# A nanobody against putative monooxygenase ydhR

The target was the putative monooxygenase ydhR from Pseudonocardiaceae.

Target sequence: MYALHITFTSSAPAEQTRDGAVAFAEALRTVPGFVAKTWLVNGSHHGGFYLFTDRAAAEAYRDGPLVDGLRRHPAFADLEVRGWDVDESLGALTHA

Starting nanobody, numbered sequentially along the chain: EVQLVESGGGLVQPGGSLTLSCAASGFRFRIYDMAWYRQAPGKKRELVAGISLLLYKEYMDSVKGRFTISRDNAKNSVYLQMNSLRAEDTAVYYCARVDGYSFYDIEYNHWGQGTLVTVSS

Predicted complex (target, then binder):
């Protein structure tokens, strides 16, 4: 598995972006190789931990239209993407 | 192949209402921004309303409060509700899949054939 950590800030209240987040989640479920997303929020900071079946799937998503949509959203700024190999043996010890 | 089919245009009196529909096929609709543009004779094609894949909406100033854009990702459709129509709204209305960096970057958009809206007394 391969993980992405994506973060950004939002200048819009969560209520104004909630319907878009639901639409994003529904589109995300159709992404090839997508496994799971943990949705993150802390004040105006938003993001997620994403799991993909492999690095190629994660990189296609990173460079694909959904992440481009986040970059284009006028209320979102400072989008950062980091990629990580998953340590599955340590993960099995914590069930992560 | 990308296909966009507009419907709902016609003749209407000032103050009237119309709903435009656009049925999309041939691409993964829910991951694209969509928009309505219009072109009056002798004028440049201009943005009327756009709706992003994240449901962010943008309107040209002259239609704010009168027009509403929406999309239905389950039906691969985008709609334009036009209320309080005026003579200056007379134009051919085009549905588009937005492929540029913004609703104003239209060079690479995919376009429907257009539907004529005529507002006259």
């Amino acid at each position: 598995m391969y993980a992405l950590h994506i973060t950004f800030t939002s200048s819009a209240p969560a209520e104004q972006t909630r319907d878009g987040a639901v639409a994003f989640a529904e589109a995300l479920r159709t992404v090839p190789g997508f496994v799971a997303k943990t949705w993150l929020v802390n004040g105006s900071h938003h993001g997620g931990f994403y799991l993909f079946t492999d690095r190629a799937a994660a990189e296609a998503y990173r460079d694909g239209p959904l992440v481009d949509g986040l970059r284009r959203h006028p209320a979102f700024a400072d989008l950062e993407v980091r990629g990580w190999d998953v340590d599955e043996s340590l993960g099995a010890l914590t069930h992560a | 192949e990308v296909q966009l089919v507009e419907s709902g245009g016609g003749l209407v009196q000032p103050g009237g209402s119309l709903t435009l529909s656009c049925a999309a096929s041939g691409f993964r609709f829910r991951i694209y921004d969509m928009a309505w543009y219009r072109q009056a004779p002798g004028k440049k094609r201009e943005l009327v309303a756009g709706i992003s894949l994240l449901l962010y909406k943008e309107y040209m100033d002259s239609v704010k409060g009168r027009f509403t854009i929406s999309r239905d990702n389950a039906k691969n459709s985008v709609y334009l509700q036009m209320n309080s129509l005026r003579a200056e709204d007379t134009a051919v209305y085009y549905c588009a899949r937005v492929d540029g960096y913004s609703f104003y970057d239209i060079e690479y958009n995919h376009w429907g054939q257009g539907t004529l809206v005529t507002v006259s007394s």

All structures were computed, and every binding outcome was inferred from them rather than measured.

## CDR3 and CDR1 near target Arg72 and Thr30

G100E in the binder was expected to lower affinity for the target. Gly100, in CDR3, had only grazed target Arg72, and with glutamate there the nanobody could not be placed reliably. An acid near an arginine might have formed a salt bridge, so the contacts did not explain the loss. The starting design remained the running best.

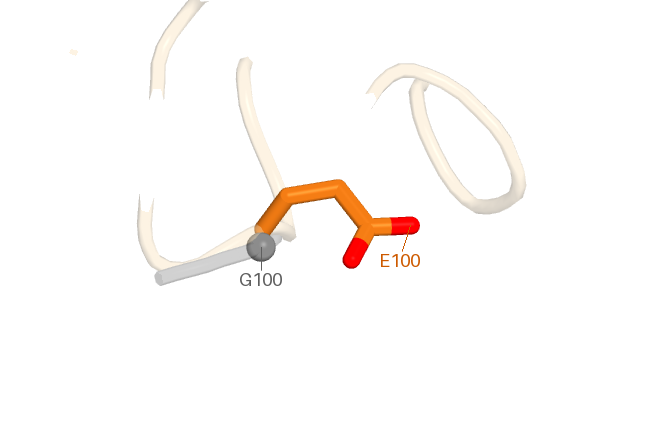
G100E, with the old side chain in gray and the new one in orange; target residues, blue in close-ups, are too distant to appear here. Dashes in these pictures mark polar contacts in a single prediction; some don't hold up in repeat predictions, and the text doesn't count them.

With R28N, the binder was predicted to bind the target more readily. Arg28 in CDR1 had hydrogen-bonded to target Thr30, and asparagine kept that bond with a shorter, neutral side chain. Elsewhere, binder Tyr32 came to rest against target Pro65, and binder Leu53 against target Phe24. The smaller residue may have let the loops settle closer to the target. This mutant became the running best.

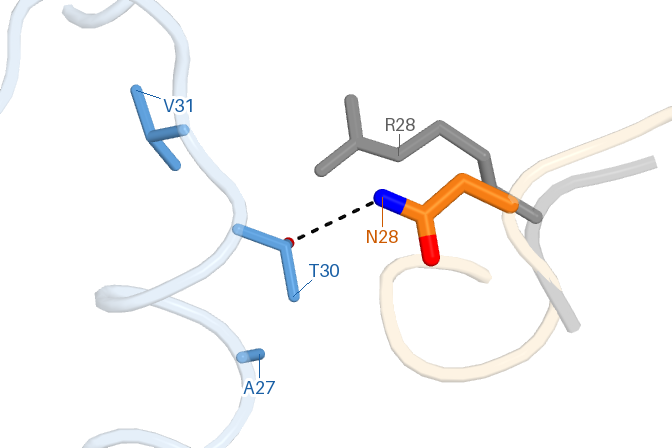
R28N beside target Ala27, Thr30 and Val31.

## CDR2 and CDR1 along the target's helices and His73 loop

Modelled engagement of the target by the L54N mutant waned sharply. Leu54 in CDR2 had nestled among target Phe24, Leu70 and His73, whereas the mutant had no dependable binding mode. Asparagine is close to leucine in size, so the likely problem was a polar amide in a largely nonpolar site. Leu54 was kept.

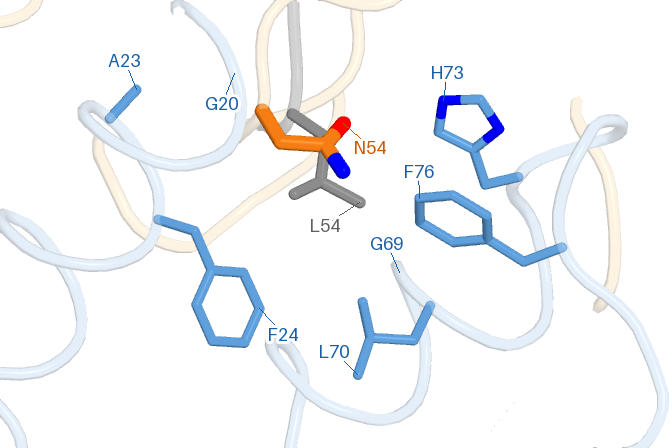
L54N among target Phe24, Leu70, His73 and their neighbors.

The binder was changed by D33W, and what followed for predicted binding was severe impairment. Asp33 in CDR1 had formed a salt bridge with target Arg72. Tryptophan removed the negative charge and added a large ring, and either could explain why no convincing complex emerged. The mutation was dropped.

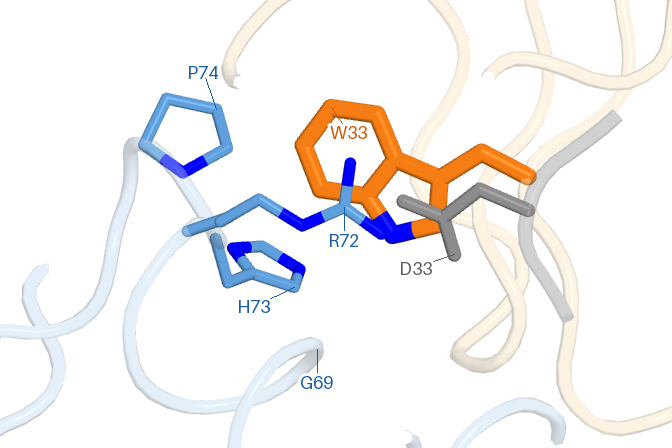
D33W with target Gly69, Arg72, His73 and Pro74.

In terms of computed binding, Y32I, L53Y and L54E together were a long step backward from the running best. Binder Tyr32 had contacted target Pro65, while Leu53 had covered target Phe24 and Leu66, and Leu54 had met target Phe24, Leu70 and His73. The mutant's position on the target was uncertain. Burying a charge at position 54 was a plausible cost, but no mutation was tested alone, and none was kept.

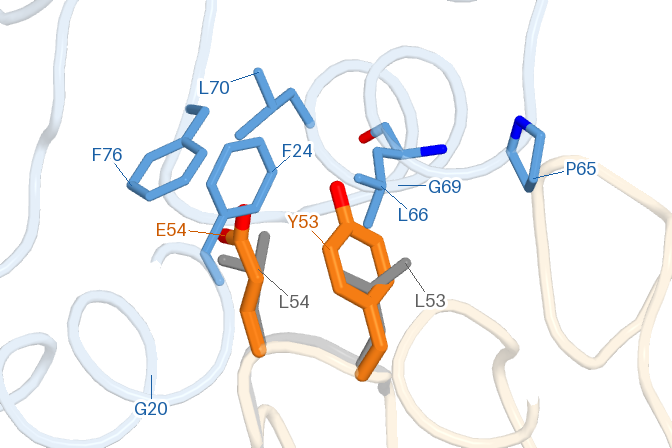
L53Y and L54E laid onto the earlier design's pose, near target Phe24, Leu66 and Leu70.

Y56L in the binder was expected to lower affinity greatly. Tyr56 in CDR2 had lain against His73 and Pro74 in a target loop, and leucine gave no well-defined complex. Aromatic rings stack well on histidine and proline, which a branched aliphatic side chain probably could not imitate. Tyrosine stayed.

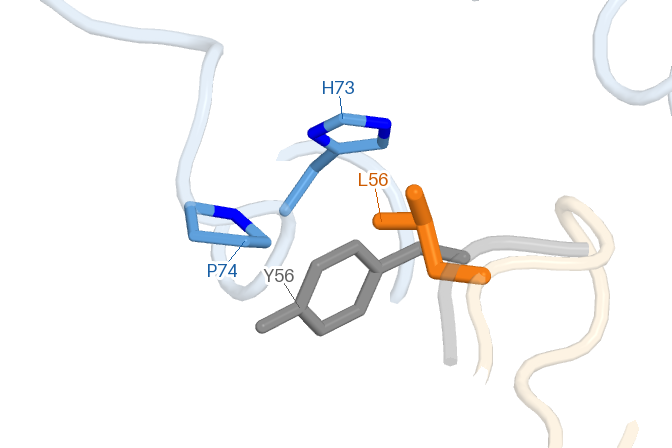
Y56L next to target His73 and Pro74.

Carrying I31L, L53Y and Y101W, the binder was predicted to bind far less readily. Ile31 in CDR1 had touched target Ala27, Pro65 and Leu66, Leu53 had met target Phe24 and Leu66, and Tyr101 in CDR3 had brushed target Arg72. No trustworthy arrangement remained. L53Y had now appeared in two unfavorable combinations, which suggested crowding against the helices without establishing it. All three mutations were discarded.

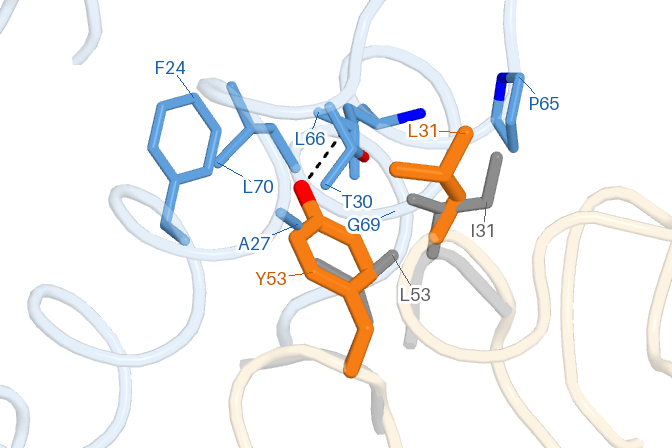
L53Y and I31L facing target Phe24, Ala27, Pro65 and Leu66.

Predicted engagement of the target by the Y32F mutant persisted almost unchanged. Without its hydroxyl, this CDR1 residue no longer rested steadily on target Pro65, and binder Tyr56 also lost its contact with target His73. Neither contact therefore seemed essential. The running best kept Tyr32.

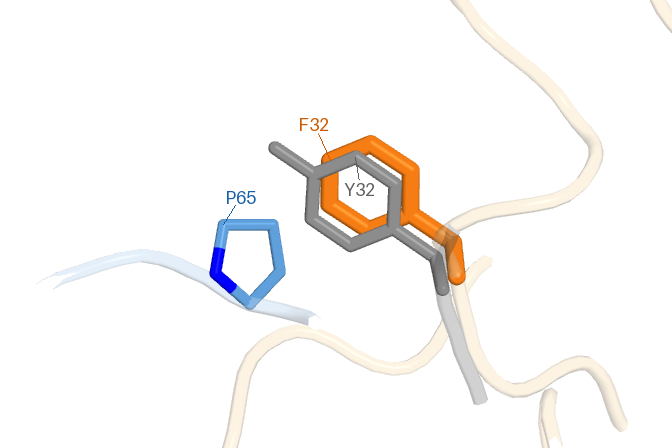
Y32F beside target Pro65.

The binder was changed by Y32D, D33G and Y101F, and the computed result was a large impairment of binding. The mutations removed the ring that lay on target Pro65, the acid that paired with target Arg72, and the hydroxyl of a CDR3 residue that skimmed the same arginine. The mutant could not be positioned with confidence. Losing the salt bridge may have contributed, though its share could not be separated, and the set was rejected.

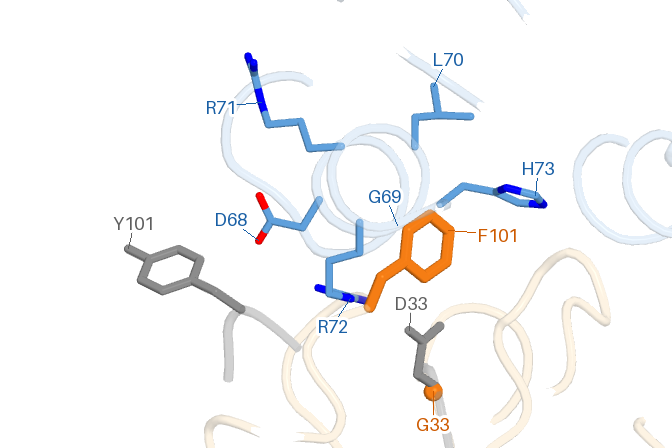
Y101F and D33G laid onto the earlier design's pose, near target Asp68, Gly69 and Arg72.

For predicted binding, Y56K was a major step backward from the running best. Lysine put a flexible, charged chain where the binder's ring had covered target His73 and Pro74, and no reliable complex resulted. As with leucine, the missing flat surface was a likely cause. Tyr56 was retained.

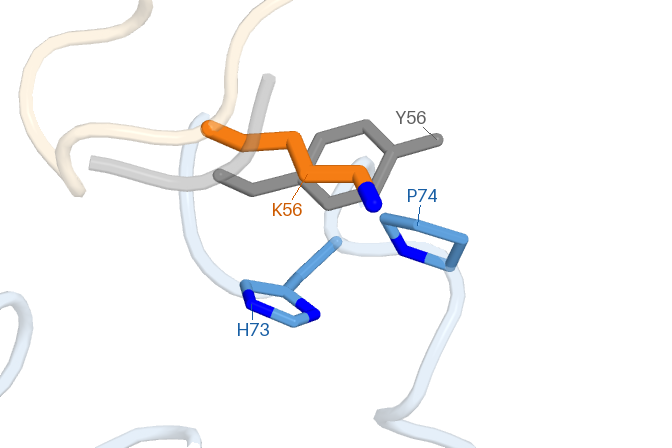
Y56K next to target His73 and Pro74.

D33Q in the binder was expected to reduce affinity steeply. Glutamine can form hydrogen bonds but lacks the charge that aspartate had offered target Arg72, and the mutant's binding mode was unresolved. Since a modest polar residue had fared poorly just as tryptophan had, lost charge looked a better explanation than bulk alone. Asp33 stayed.

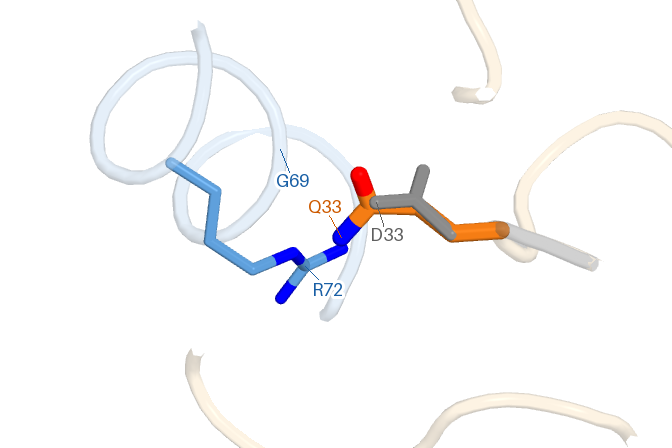
D33Q laid onto the earlier design's pose, with target Gly69 and Arg72.

Given Y56I, the binder was predicted to bind much less readily. Nothing dependable replaced the tyrosine's contacts with target His73 and Pro74. Isoleucine, like leucine, is nonpolar, so hydrophobicity alone appeared insufficient, and the ring's shape or reach probably mattered. The running best was unchanged.

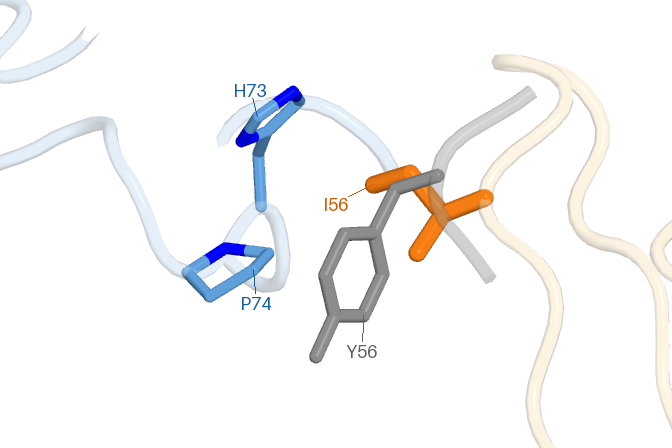
Y56I next to target His73 and Pro74.

## The target helices bearing Thr30 and Arg72

Computed engagement of the target by the N28L mutant waned. Leucine's side chain could not make the hydrogen bond that binder Asn28 had made to target Thr30, and the nanobody's placement became doubtful. Arginine and asparagine had both supplied that bond, suggesting that this position suited a polar group. Asn28 was kept.

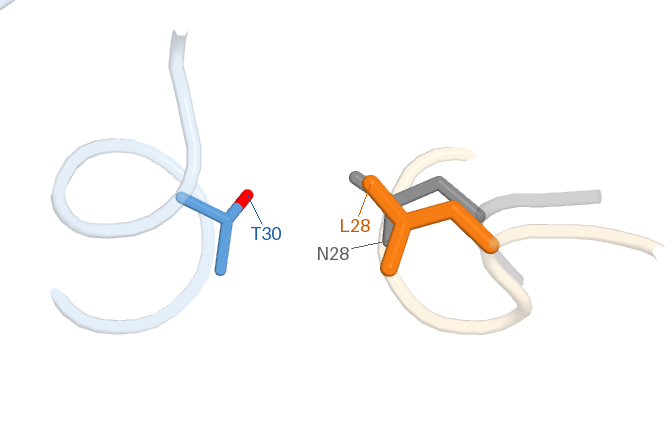
N28L beside target Thr30.

The binder was changed by I31M, L53W and G100M, and a heavy impairment of predicted binding followed. Binder Ile31 and Leu53 had shared target Leu66 and covered nearby parts of the helices, while Gly100 had lain at the fringe of target Arg72. Each replacement was longer or bulkier, and no credible complex was obtained. Crowding at position 53 was again possible but unproven. None of the mutations was carried forward.

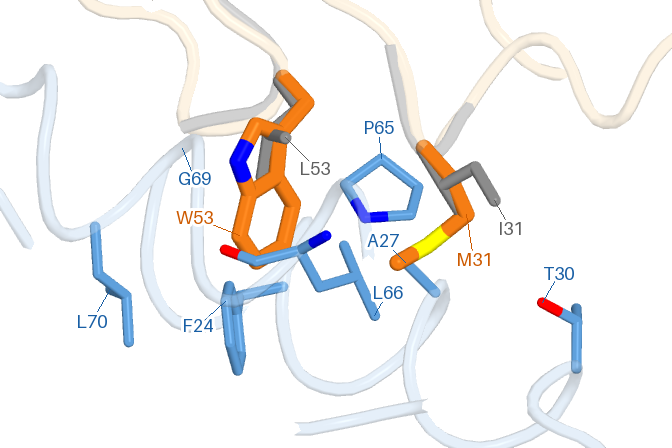
L53W and I31M laid onto the earlier design's pose, near target Phe24, Ala27, Pro65 and Leu66.

In terms of modelled binding, N28H, I31T and L55M together were neither a clear gain nor a clear loss. Met55 in CDR2 lay along target Asp19, Gly20 and Ala23, just as leucine had. His28 only grazed target Thr30, without the hydrogen bond, and Thr31 kept target Pro65 but gave up Ala27 and Leu66. Binder Tyr32 left target Pro65 and binder Leu53 left target Phe24 and Leu66, while binder Leu54 gained target Gly69. The contacts did not explain why these losses cost so little. The running best stood.

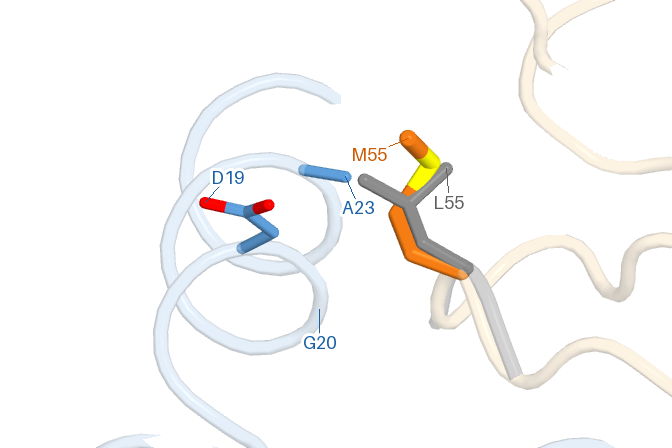
L55M against target Asp19, Gly20 and Ala23.

G100R in the binder was expected to raise affinity for the target. Glycine had been in marginal contact with target Arg72, but the new arginine found no lasting partner, and binder Tyr32 lost its hold on target Pro65. The contacts therefore did not account for the gain, although the contrast with glutamate left room for an effect of charge or CDR3 conformation. G100R joined R28N in the running best.

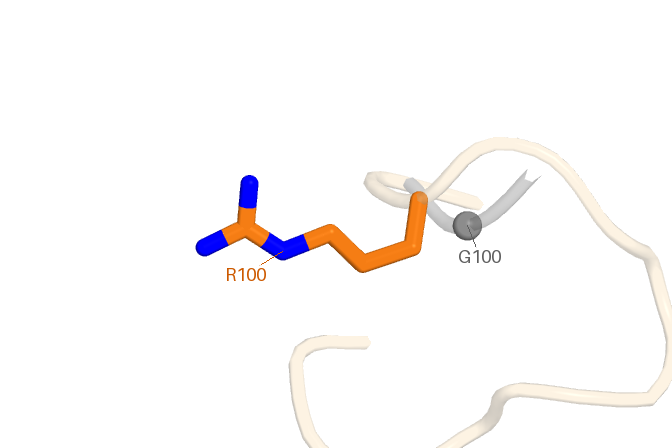
G100R, with no target residue near enough to be drawn.

With R30L, the binder was predicted to bind the target more readily. Arg30 in CDR1 had lain against target Glu26 and Ala27 and formed a salt bridge with the glutamate. Leucine kept only the contact with Ala27, and binder Leu54 picked up target Gly69. Exposed salt bridges often contribute little, so a compact nonpolar group beside the alanine's methyl may have been the better trade. R30L was carried forward.

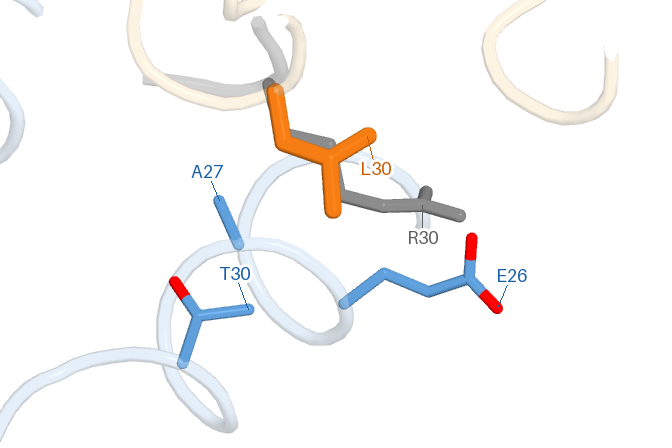
R30L with target Glu26, Ala27 and Thr30.

Engagement of the target by the D33E mutant was predicted to wane. Glutamate preserved the binder's salt bridge with target Arg72, and the setback was milder than those of glutamine and tryptophan in an earlier background. Charge thus seemed to be only part of the requirement, with the extra methylene perhaps spoiling the geometry or adding flexibility. Asp33 remained.

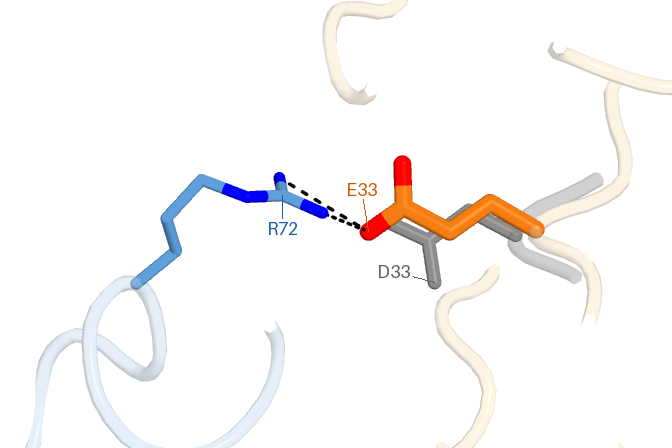
D33E facing target Arg72.

The binder was changed by I31H, S52T and R100G, and what followed for predicted binding was enhancement. Ile31 had touched target Pro65 and Leu66. His31 kept both, leaned on target Ala27, and hydrogen-bonded to that residue's backbone and to target Thr30. In CDR2, Thr52 reached target His73, where serine had had no regular partner. The restored Gly100 made a backbone hydrogen bond to target Arg72, which Arg100 had not engaged.

Binder Tyr32, Asp33 and Leu53 gained packing against target Pro65, Arg72 and Phe24, respectively. Binder Leu54 lost target Gly69 and Leu70, and binder Tyr101 lost target Asp68. The added hydrogen bonds may have outweighed those losses, but the gain could be credited only to the set, which became the running best.

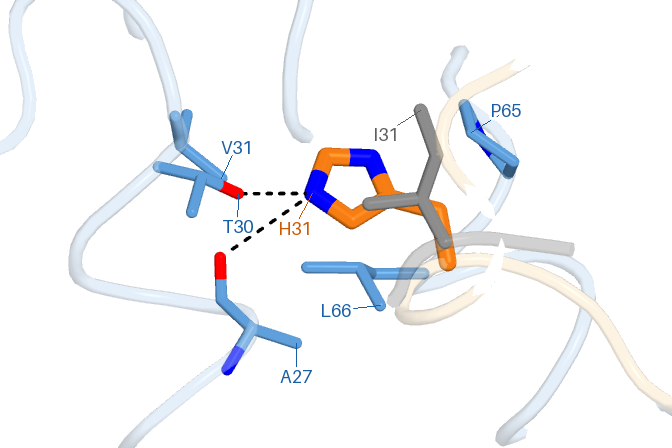
I31H among target Ala27, Thr30, Val31, Pro65 and Leu66.

## The whole interface

The best design overall carried R28N, R30L, I31H and S52T, with position 100 back at glycine, and was predicted to bind far better than the starting nanobody.

Final sequence: EVQLVESGGGLVQPGGSLTLSCAASGFNFLHYDMAWYRQAPGKKRELVAGITLLLYKEYMDSVKGRFTISRDNAKNSVYLQMNSLRAEDTAVYYCARVDGYSFYDIEYNHWGQGTLVTVSS

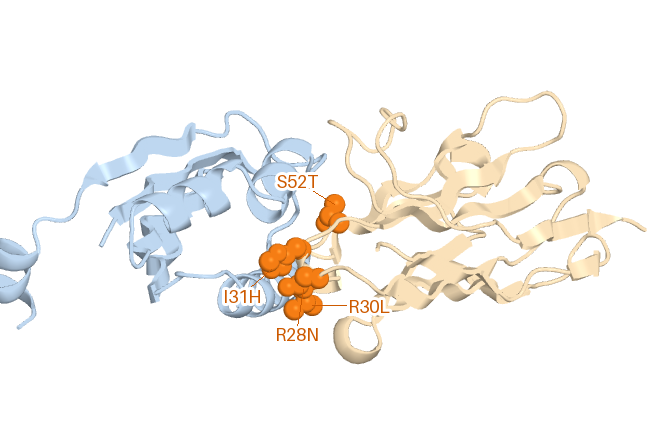
The final complex, with the target in pale blue, the binder in pale orange and the side chains that differ from the start as orange spheres.

The predictions favored a binder anchored by Asp33, Leu54 and Tyr56. These supplied a short acid for target Arg72, a nonpolar side chain for target Phe24 and His73, and an aromatic ring for the target loop around Pro74. Binder Leu53 and Leu55 extended the nonpolar surface over the helices, and methionine at 55 was tolerated within a combination.

Near target Ala27 and Thr30, the predictions preferred a small hydrogen-bonding residue at binder position 28 and leucine over arginine at 30. Binder His31, Thr52 and Gly100 were favored as a group, although arginine had outperformed glycine at 100 as a single mutation. Binder position 32 accepted either tyrosine or phenylalanine.

The predictions argued against neutralizing or lengthening binder Asp33, making Leu54 polar, or removing the ring at 56, and less strongly against leucine at 28 or glutamate at 100. Large aromatics at 53 also warranted caution, though they had been tried only alongside other mutations.